The binder, an antibody Fv, covers a patch of helix, strand and loop on ADP-ribosyl-(dinitrogen reductase) hydrolase from a Halothiobacillaceae bacterium. All structures and binding effects described here come from prediction rather than measurement.

Target sequence: MELLISQRIKEKLLAKTPPVHEDEIAQCFANRSGKFLIDLRAEHQTDPATRWFIAETNAGRQLKVIFVPTEDGIRIKSAYDPEPAAVRLYYDKAFN

Starting binder: VH: QVQLQESGPELVKPGASVKISCKASGYDFFLYGMSWVKQSNGKSLEWIGIIRPYNGKANYNQKFKGKATLTVDQASSTAYMQLNSLTSEDSAVYYCVRYNPNLVFFDYWGQGTTLTVSS VL: DIVLTQSPSSIYASLGERVTLTCKASQDIDPFLNWFQQKPGKSPKTLIYRNSNLFDGVPSRFSGGGSGQDYSLTISSLEFEDIGIYYCLQMYQFPLTFGGGTRLEIK

Binder residues are marked HC (heavy chain) or LC (light chain) and numbered sequentially along each chain; unmarked residues belong to the target. At the outset, CDR-H1 lies against the helix bearing P84, V87 and R88, CDR-H2 meets E56 and Y91, and CDR-H3 runs along A59 to Q62 and reaches P18 and D81. Each mutant is made from the template, the best design so far, and compared with it.

The first mutant, HC Y99->V with HC N102->K, is a large predicted regression from the template. In CDR-H3, HC Y99 hydrogen-bonds to the A59 backbone and rests on G60, while HC N102 lies against D81. The mutant has no reliable modelled placement. Valine lacks tyrosine's reach and hydroxyl, which may contribute, but the two swaps cannot be separated.

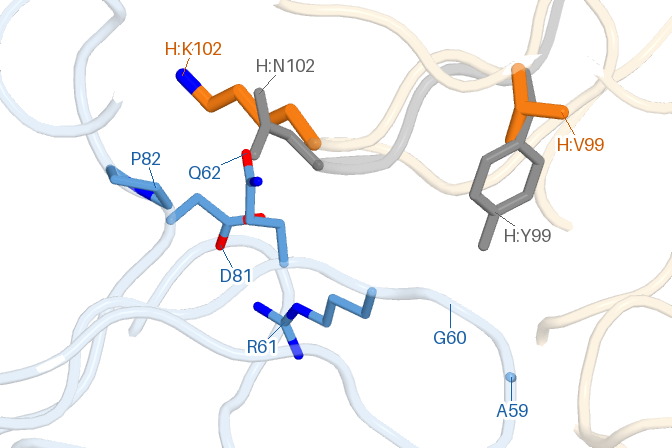
HC Y99->V and HC N102->K near A59, G60 and D81, with old side chains gray, new ones orange and target residues blue. Throughout, dashed lines are the polar contacts of just the one model drawn; the text follows the consensus of the predictions, so the two can differ.

The HC D28->A, HC N102->R mutant is predicted to engage the target less strongly than the template. Alanine gives up the CDR-H1 salt bridge to R88 and only grazes that residue. The arginine trades contact with D81 for a hydrogen bond to Q62 and packing against P82, which apparently does not make up for the lost charge pair.

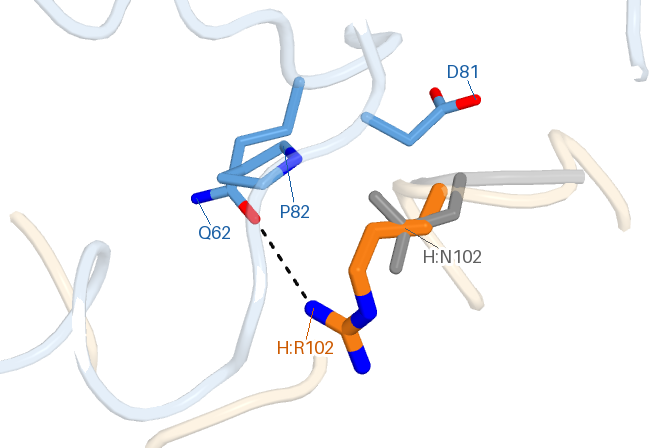
HC N102->R with target Q62, D81 and P82.

Next is HC Y54->W with LC F94->Y, and the result is a tighter predicted binder. In CDR-H2, tryptophan keeps the contact with Y91 but loses tyrosine's hydrogen bond to E56 and its packing on E56 and Q62. In CDR-L3, LC Y94 merely brushes G60, whereas phenylalanine lay against A59 and G60 and made a backbone hydrogen bond with N58. The broad indole may suit Y91, but these thinner contacts do not explain the gain. Both swaps enter the template.

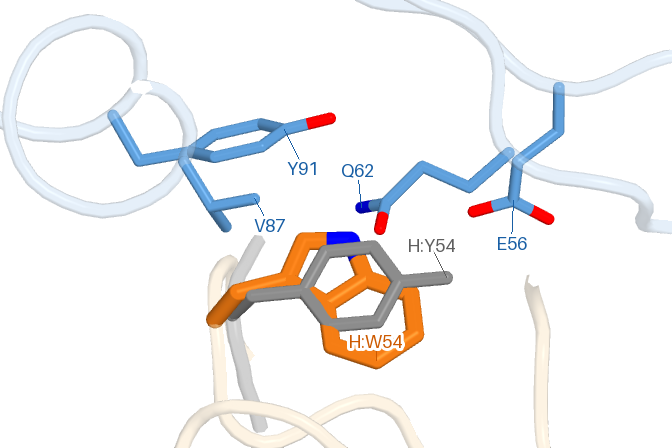
HC Y54->W with target E56, Q62 and Y91.

Swapping in HC N55->R and LC M91->P is expected to leave the binder much weaker. In the template, HC N55 sits against the target's Y91, and LC M91 just reaches A59. The mutant cannot be placed with confidence. Arginine may be too long for this CDR-H2 site, or proline may distort CDR-L3.

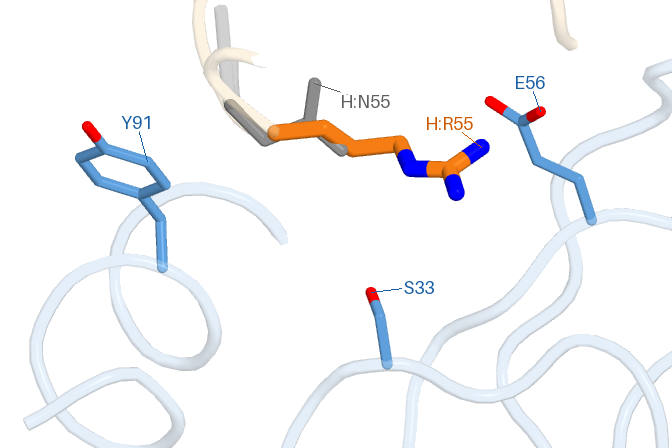
HC N55->R with target S33, E56 and Y91.

HC R52->N with HC N102->K gives a far worse predicted binder. Asparagine is short and neutral, so the CDR-H2 salt bridge and packing with E56 dwindle to a marginal contact. The lysine still lies against D81, but the binder shifts and HC L103 leaves P18. This suggests that the charge pair with E56 helps to position the Fv, although the lysine may share the blame.

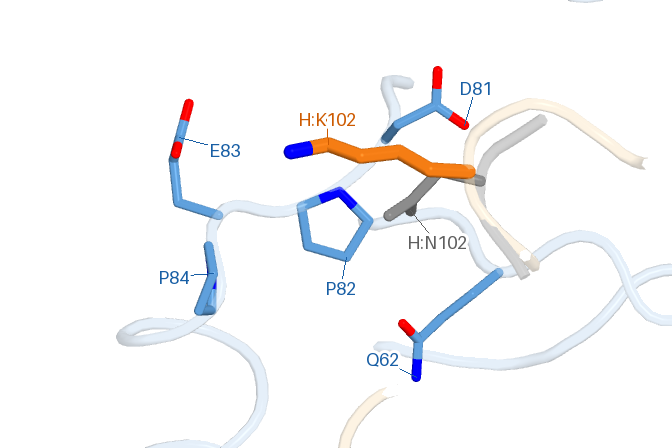
HC N102->K with target Q62, D81 and P82.

With HC F30->Y and HC P101->L in place, the binder is computed to bind much more poorly. HC F30 packs against V87 and R88 on the helix, and HC P101 makes a backbone-to-backbone hydrogen bond with Q62. No dependable binding mode emerges for the mutant. The added hydroxyl may fit badly against the helix, or losing proline's rigid ring may loosen CDR-H3.

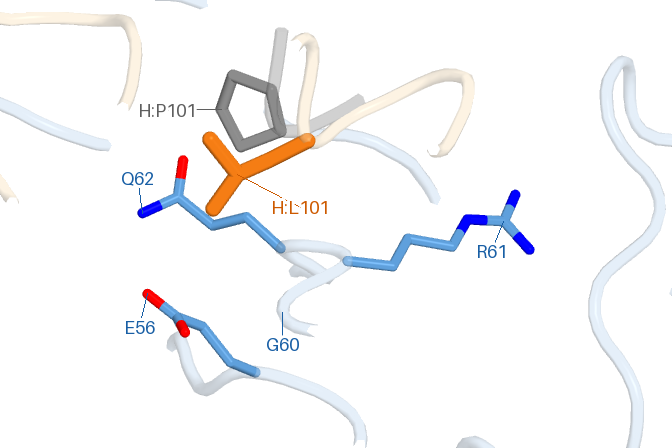
HC P101->L with target E56, G60, R61 and Q62.

The pairing of HC P101->W and HC N102->F is a steep predicted step back from the template. Large aromatics replace the compact residues that meet Q62 and D81, and the position of the Fv becomes uncertain. Crowding at the tip of CDR-H3 is a plausible cause.

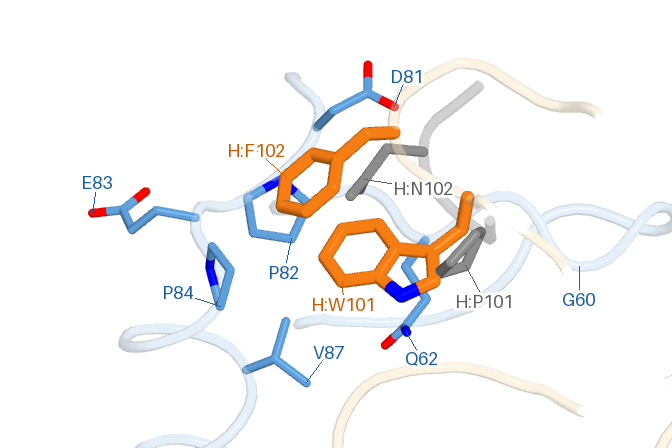
HC P101->W and HC N102->F with target Q62, D81 and P84.

The HC P101->Y, HC N102->W mutant engages the target far less strongly than the template in the prediction. Again no credible complex is modelled, so the contacts with Q62 and D81 cannot be followed. A different pair of rings fares just as badly, consistent with limited room or a need for the original loop shape.

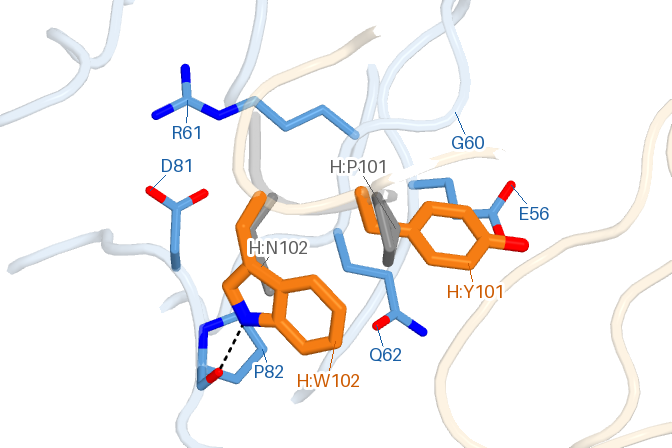
HC P101->Y and HC N102->W with target G60, Q62 and D81.

When HC F30->H is combined with LC Y92->M, the predicted binding is much looser. The Fv adopts a different orientation. The more polar histidine finds no lasting partner in place of V87 and R88. LC Y92 only skims N58 and A59, whereas the methionine lands against F36 and I38, with a backbone hydrogen bond to F36. These contacts probably reflect displacement from the original site.

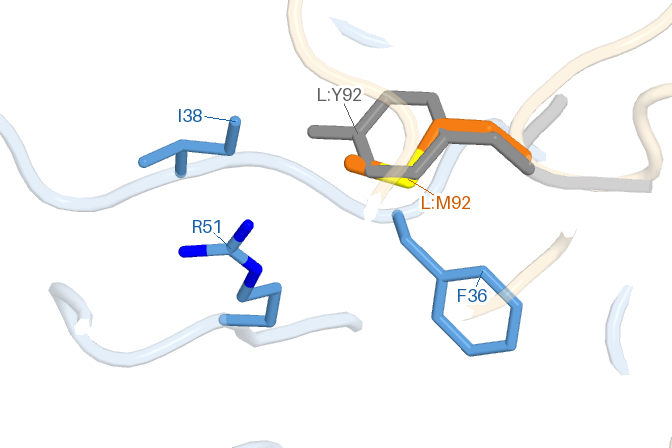
LC Y92->M with target F36, I38 and R51, the old binder being laid onto the new pose.

Introducing LC D30->R and LC L96->Y is expected to make the binder stronger. Neither original residue holds a steady contact with the target. In CDR-L1, the arginine now lies against H21 and forms a salt bridge with D23, an acidic partner that aspartate would repel. In CDR-L3, the tyrosine hydrogen-bonds to the A59 backbone. Either addition could account for the gain, and both swaps are carried forward.

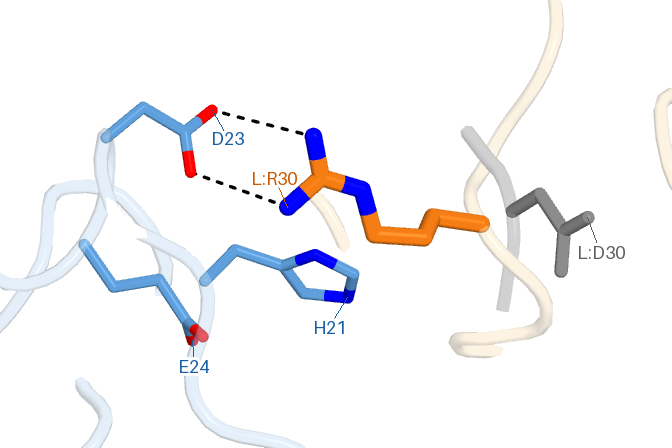
LC D30->R with target H21, D23 and E24.

HC N55->S with LC Y92->R yields a better predicted binder. The smaller serine keeps the contact with Y91, and LC R92, much like the tyrosine, stays at the fringe of the N58–A59 loop. Elsewhere, HC V104 gains packing on A59, but LC R50 comes close to the like-charged R61 and LC R30 loses both H21 and D23. The contacts offer no clear reason for the improvement. This mutant becomes the template.

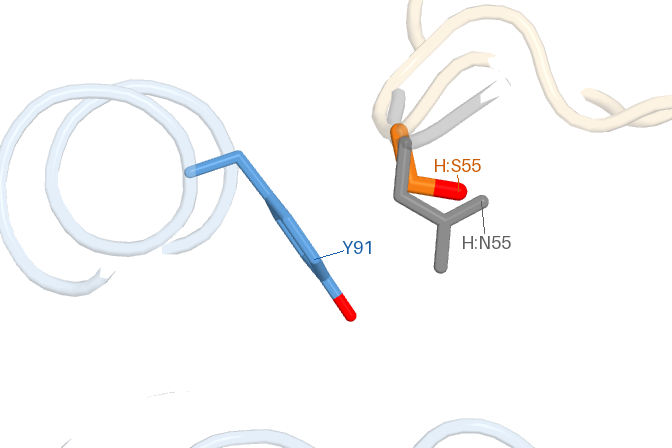
HC N55->S with target Y91.

Carrying HC F30->D and HC P101->Y, the binder is predicted to bind far worse. Aspartate scarcely reaches R88 and Y91 and cannot supply phenylalanine's nonpolar surface. The tyrosine rests on Q62 without the backbone hydrogen bond. The Fv shifts: HC L31 picks up R88 and Y91, but HC S55, HC N102 and HC L103 lose Y91, D81 and P18, respectively.

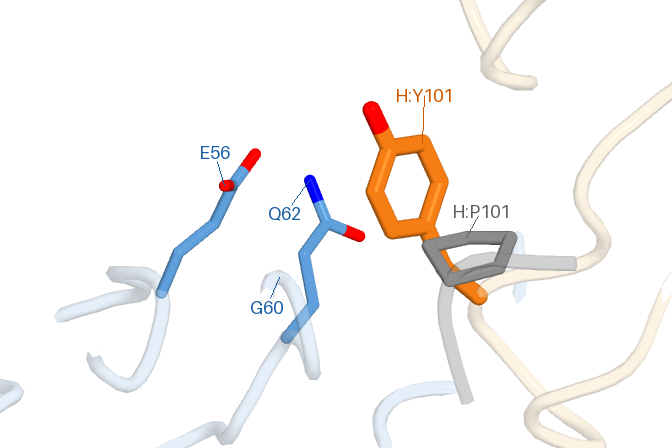
HC P101->Y with target E56, G60 and Q62.

The CDR-H1 pair HC D28->S and HC F30->L marks a large computed regression. Serine loses the R88 salt bridge, and leucine leaves V87 and R88 for a faint contact with Y91. Some packing appears at N58, G60 and Q62, but HC S55, HC N102 and HC L103 again lose their partners. The grip of CDR-H1 on the helix therefore seems to steady distant parts of the interface.

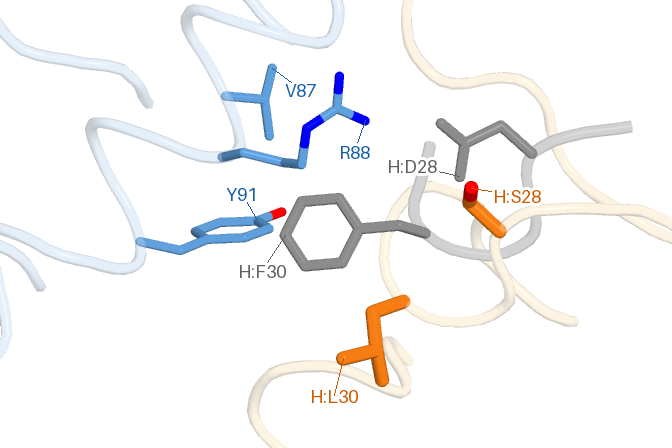
HC D28->S and HC F30->L with target V87, R88 and Y91.

The HC L31->M, HC P101->Q mutant is modelled as engaging the target much less strongly than the template. Methionine preserves the packing on P84 and V87, and glutamine keeps the backbone bond to Q62 while adding another hydrogen bond and packing there. HC Y99 moves its hydrogen bond from G60 to A59, HC W54 bonds to Y91, and HC V104 and LC F32 come away from A59. These changes hardly explain so large a drop; greater flexibility without proline is one possibility.

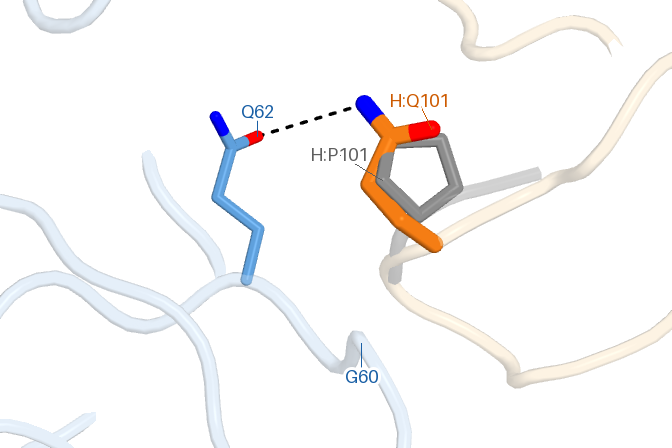
HC P101->Q with target G60 and Q62.

Evaluating HC W54->F with LC Q93->Y gives a far looser predicted binder. In the template, HC W54 packs against Y91 and LC Q93 sits at the edge of N58 and A59. The mutant has no trustworthy placement. Phenylalanine lacks the hydrogen-bond donor that tyrosine and tryptophan share, but added bulk in CDR-L3 could equally be responsible.

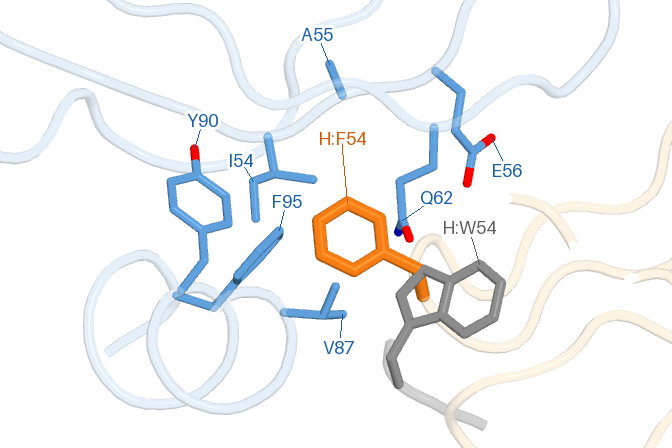
HC W54->F with target E56, Q62 and V87.

Substituting HC L103->Y and LC F32->L is expected to weaken the binder. The tyrosine keeps leucine's contact with P18, but in CDR-L1 the smaller LC L32 no longer reaches A59. HC V104 also leaves A59, and HC S55 leaves Y91. HC W54 gains a hydrogen bond and packing with E56, and LC R50 moves away from R61, but these gains apparently do not offset the lost packing.

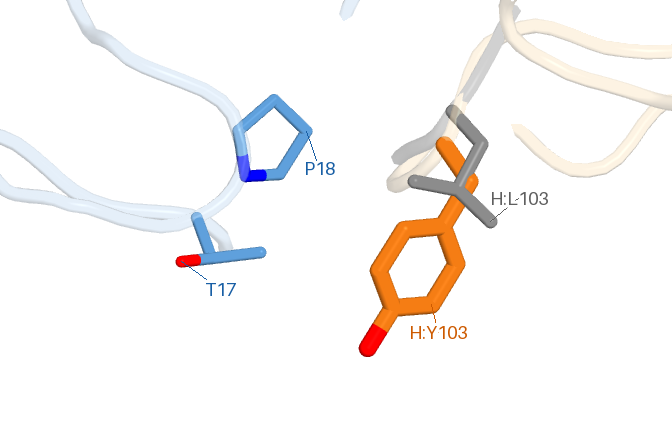
HC L103->Y with target T17 and P18.

LC R50->S with LC Y96->W makes a much worse binder by prediction. In CDR-L2, serine removes the like charge near R61 but gives up most of the packing on P18. Tryptophan loses the hydrogen bond to the A59 backbone, and HC V104 also loses A59. Those contacts seem to matter more than relief of the repulsion.

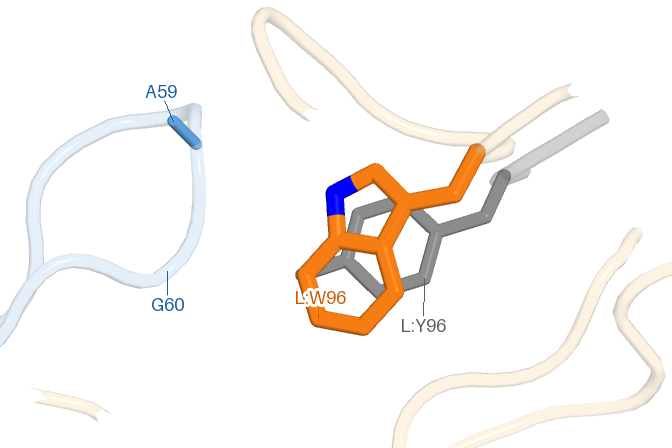
LC Y96->W with target A59 and G60.

The best design overall carries HC Y54->W, HC N55->S, LC D30->R, LC Y92->R, LC F94->Y and LC L96->Y. It is predicted to bind far better than the starting Fv, with a confidently modelled interface that also includes a hydrogen bond from HC K57 to S33.

Final binder: VH: QVQLQESGPELVKPGASVKISCKASGYDFFLYGMSWVKQSNGKSLEWIGIIRPWSGKANYNQKFKGKATLTVDQASSTAYMQLNSLTSEDSAVYYCVRYNPNLVFFDYWGQGTTLTVSS VL: DIVLTQSPSSIYASLGERVTLTCKASQDIRPFLNWFQQKPGKSPKTLIYRNSNLFDGVPSRFSGGGSGQDYSLTISSLEFEDIGIYYCLQMRQYPYTFGGGTRLEIK

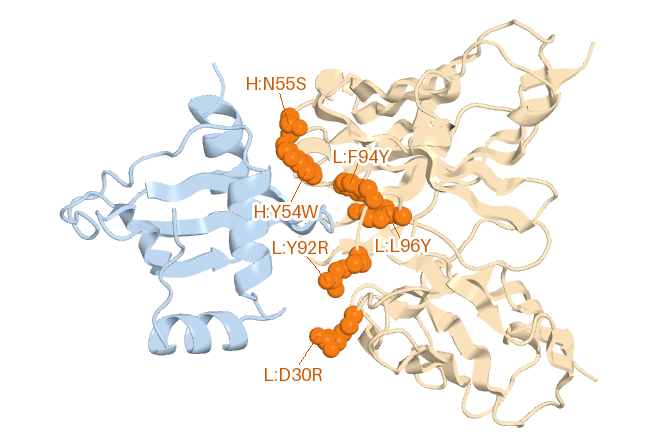
The whole final complex, with the target pale blue, the binder pale orange and side chains that differ from the start as orange spheres.

Because swaps come in pairs, the preferences at single positions are inferences. Along the target helix, the predictions favor an acidic HC D28 opposite R88, nonpolar HC F30 and HC L31 over P84, V87 and R88, and a broad HC W54 with a small HC S55 against Y91. E56 is best met by the positive charge of HC R52. At Q62 and D81, they favor a rigid HC P101 and a compact, polar HC N102. Around A59 and G60, they favor backbone hydrogen bonds from HC Y99 and LC Y96 and nonpolar packing from HC V104 and LC F32, while HC L103 and LC R50 cover P18.

The changes to avoid are replacing HC F30 or HC P101, putting long or bulky residues at HC 102, removing the salt bridges to R88 and E56, and thinning the contacts around A59. Every mutant that does one of these is predicted to bind worse than its template, even when it gains contacts elsewhere.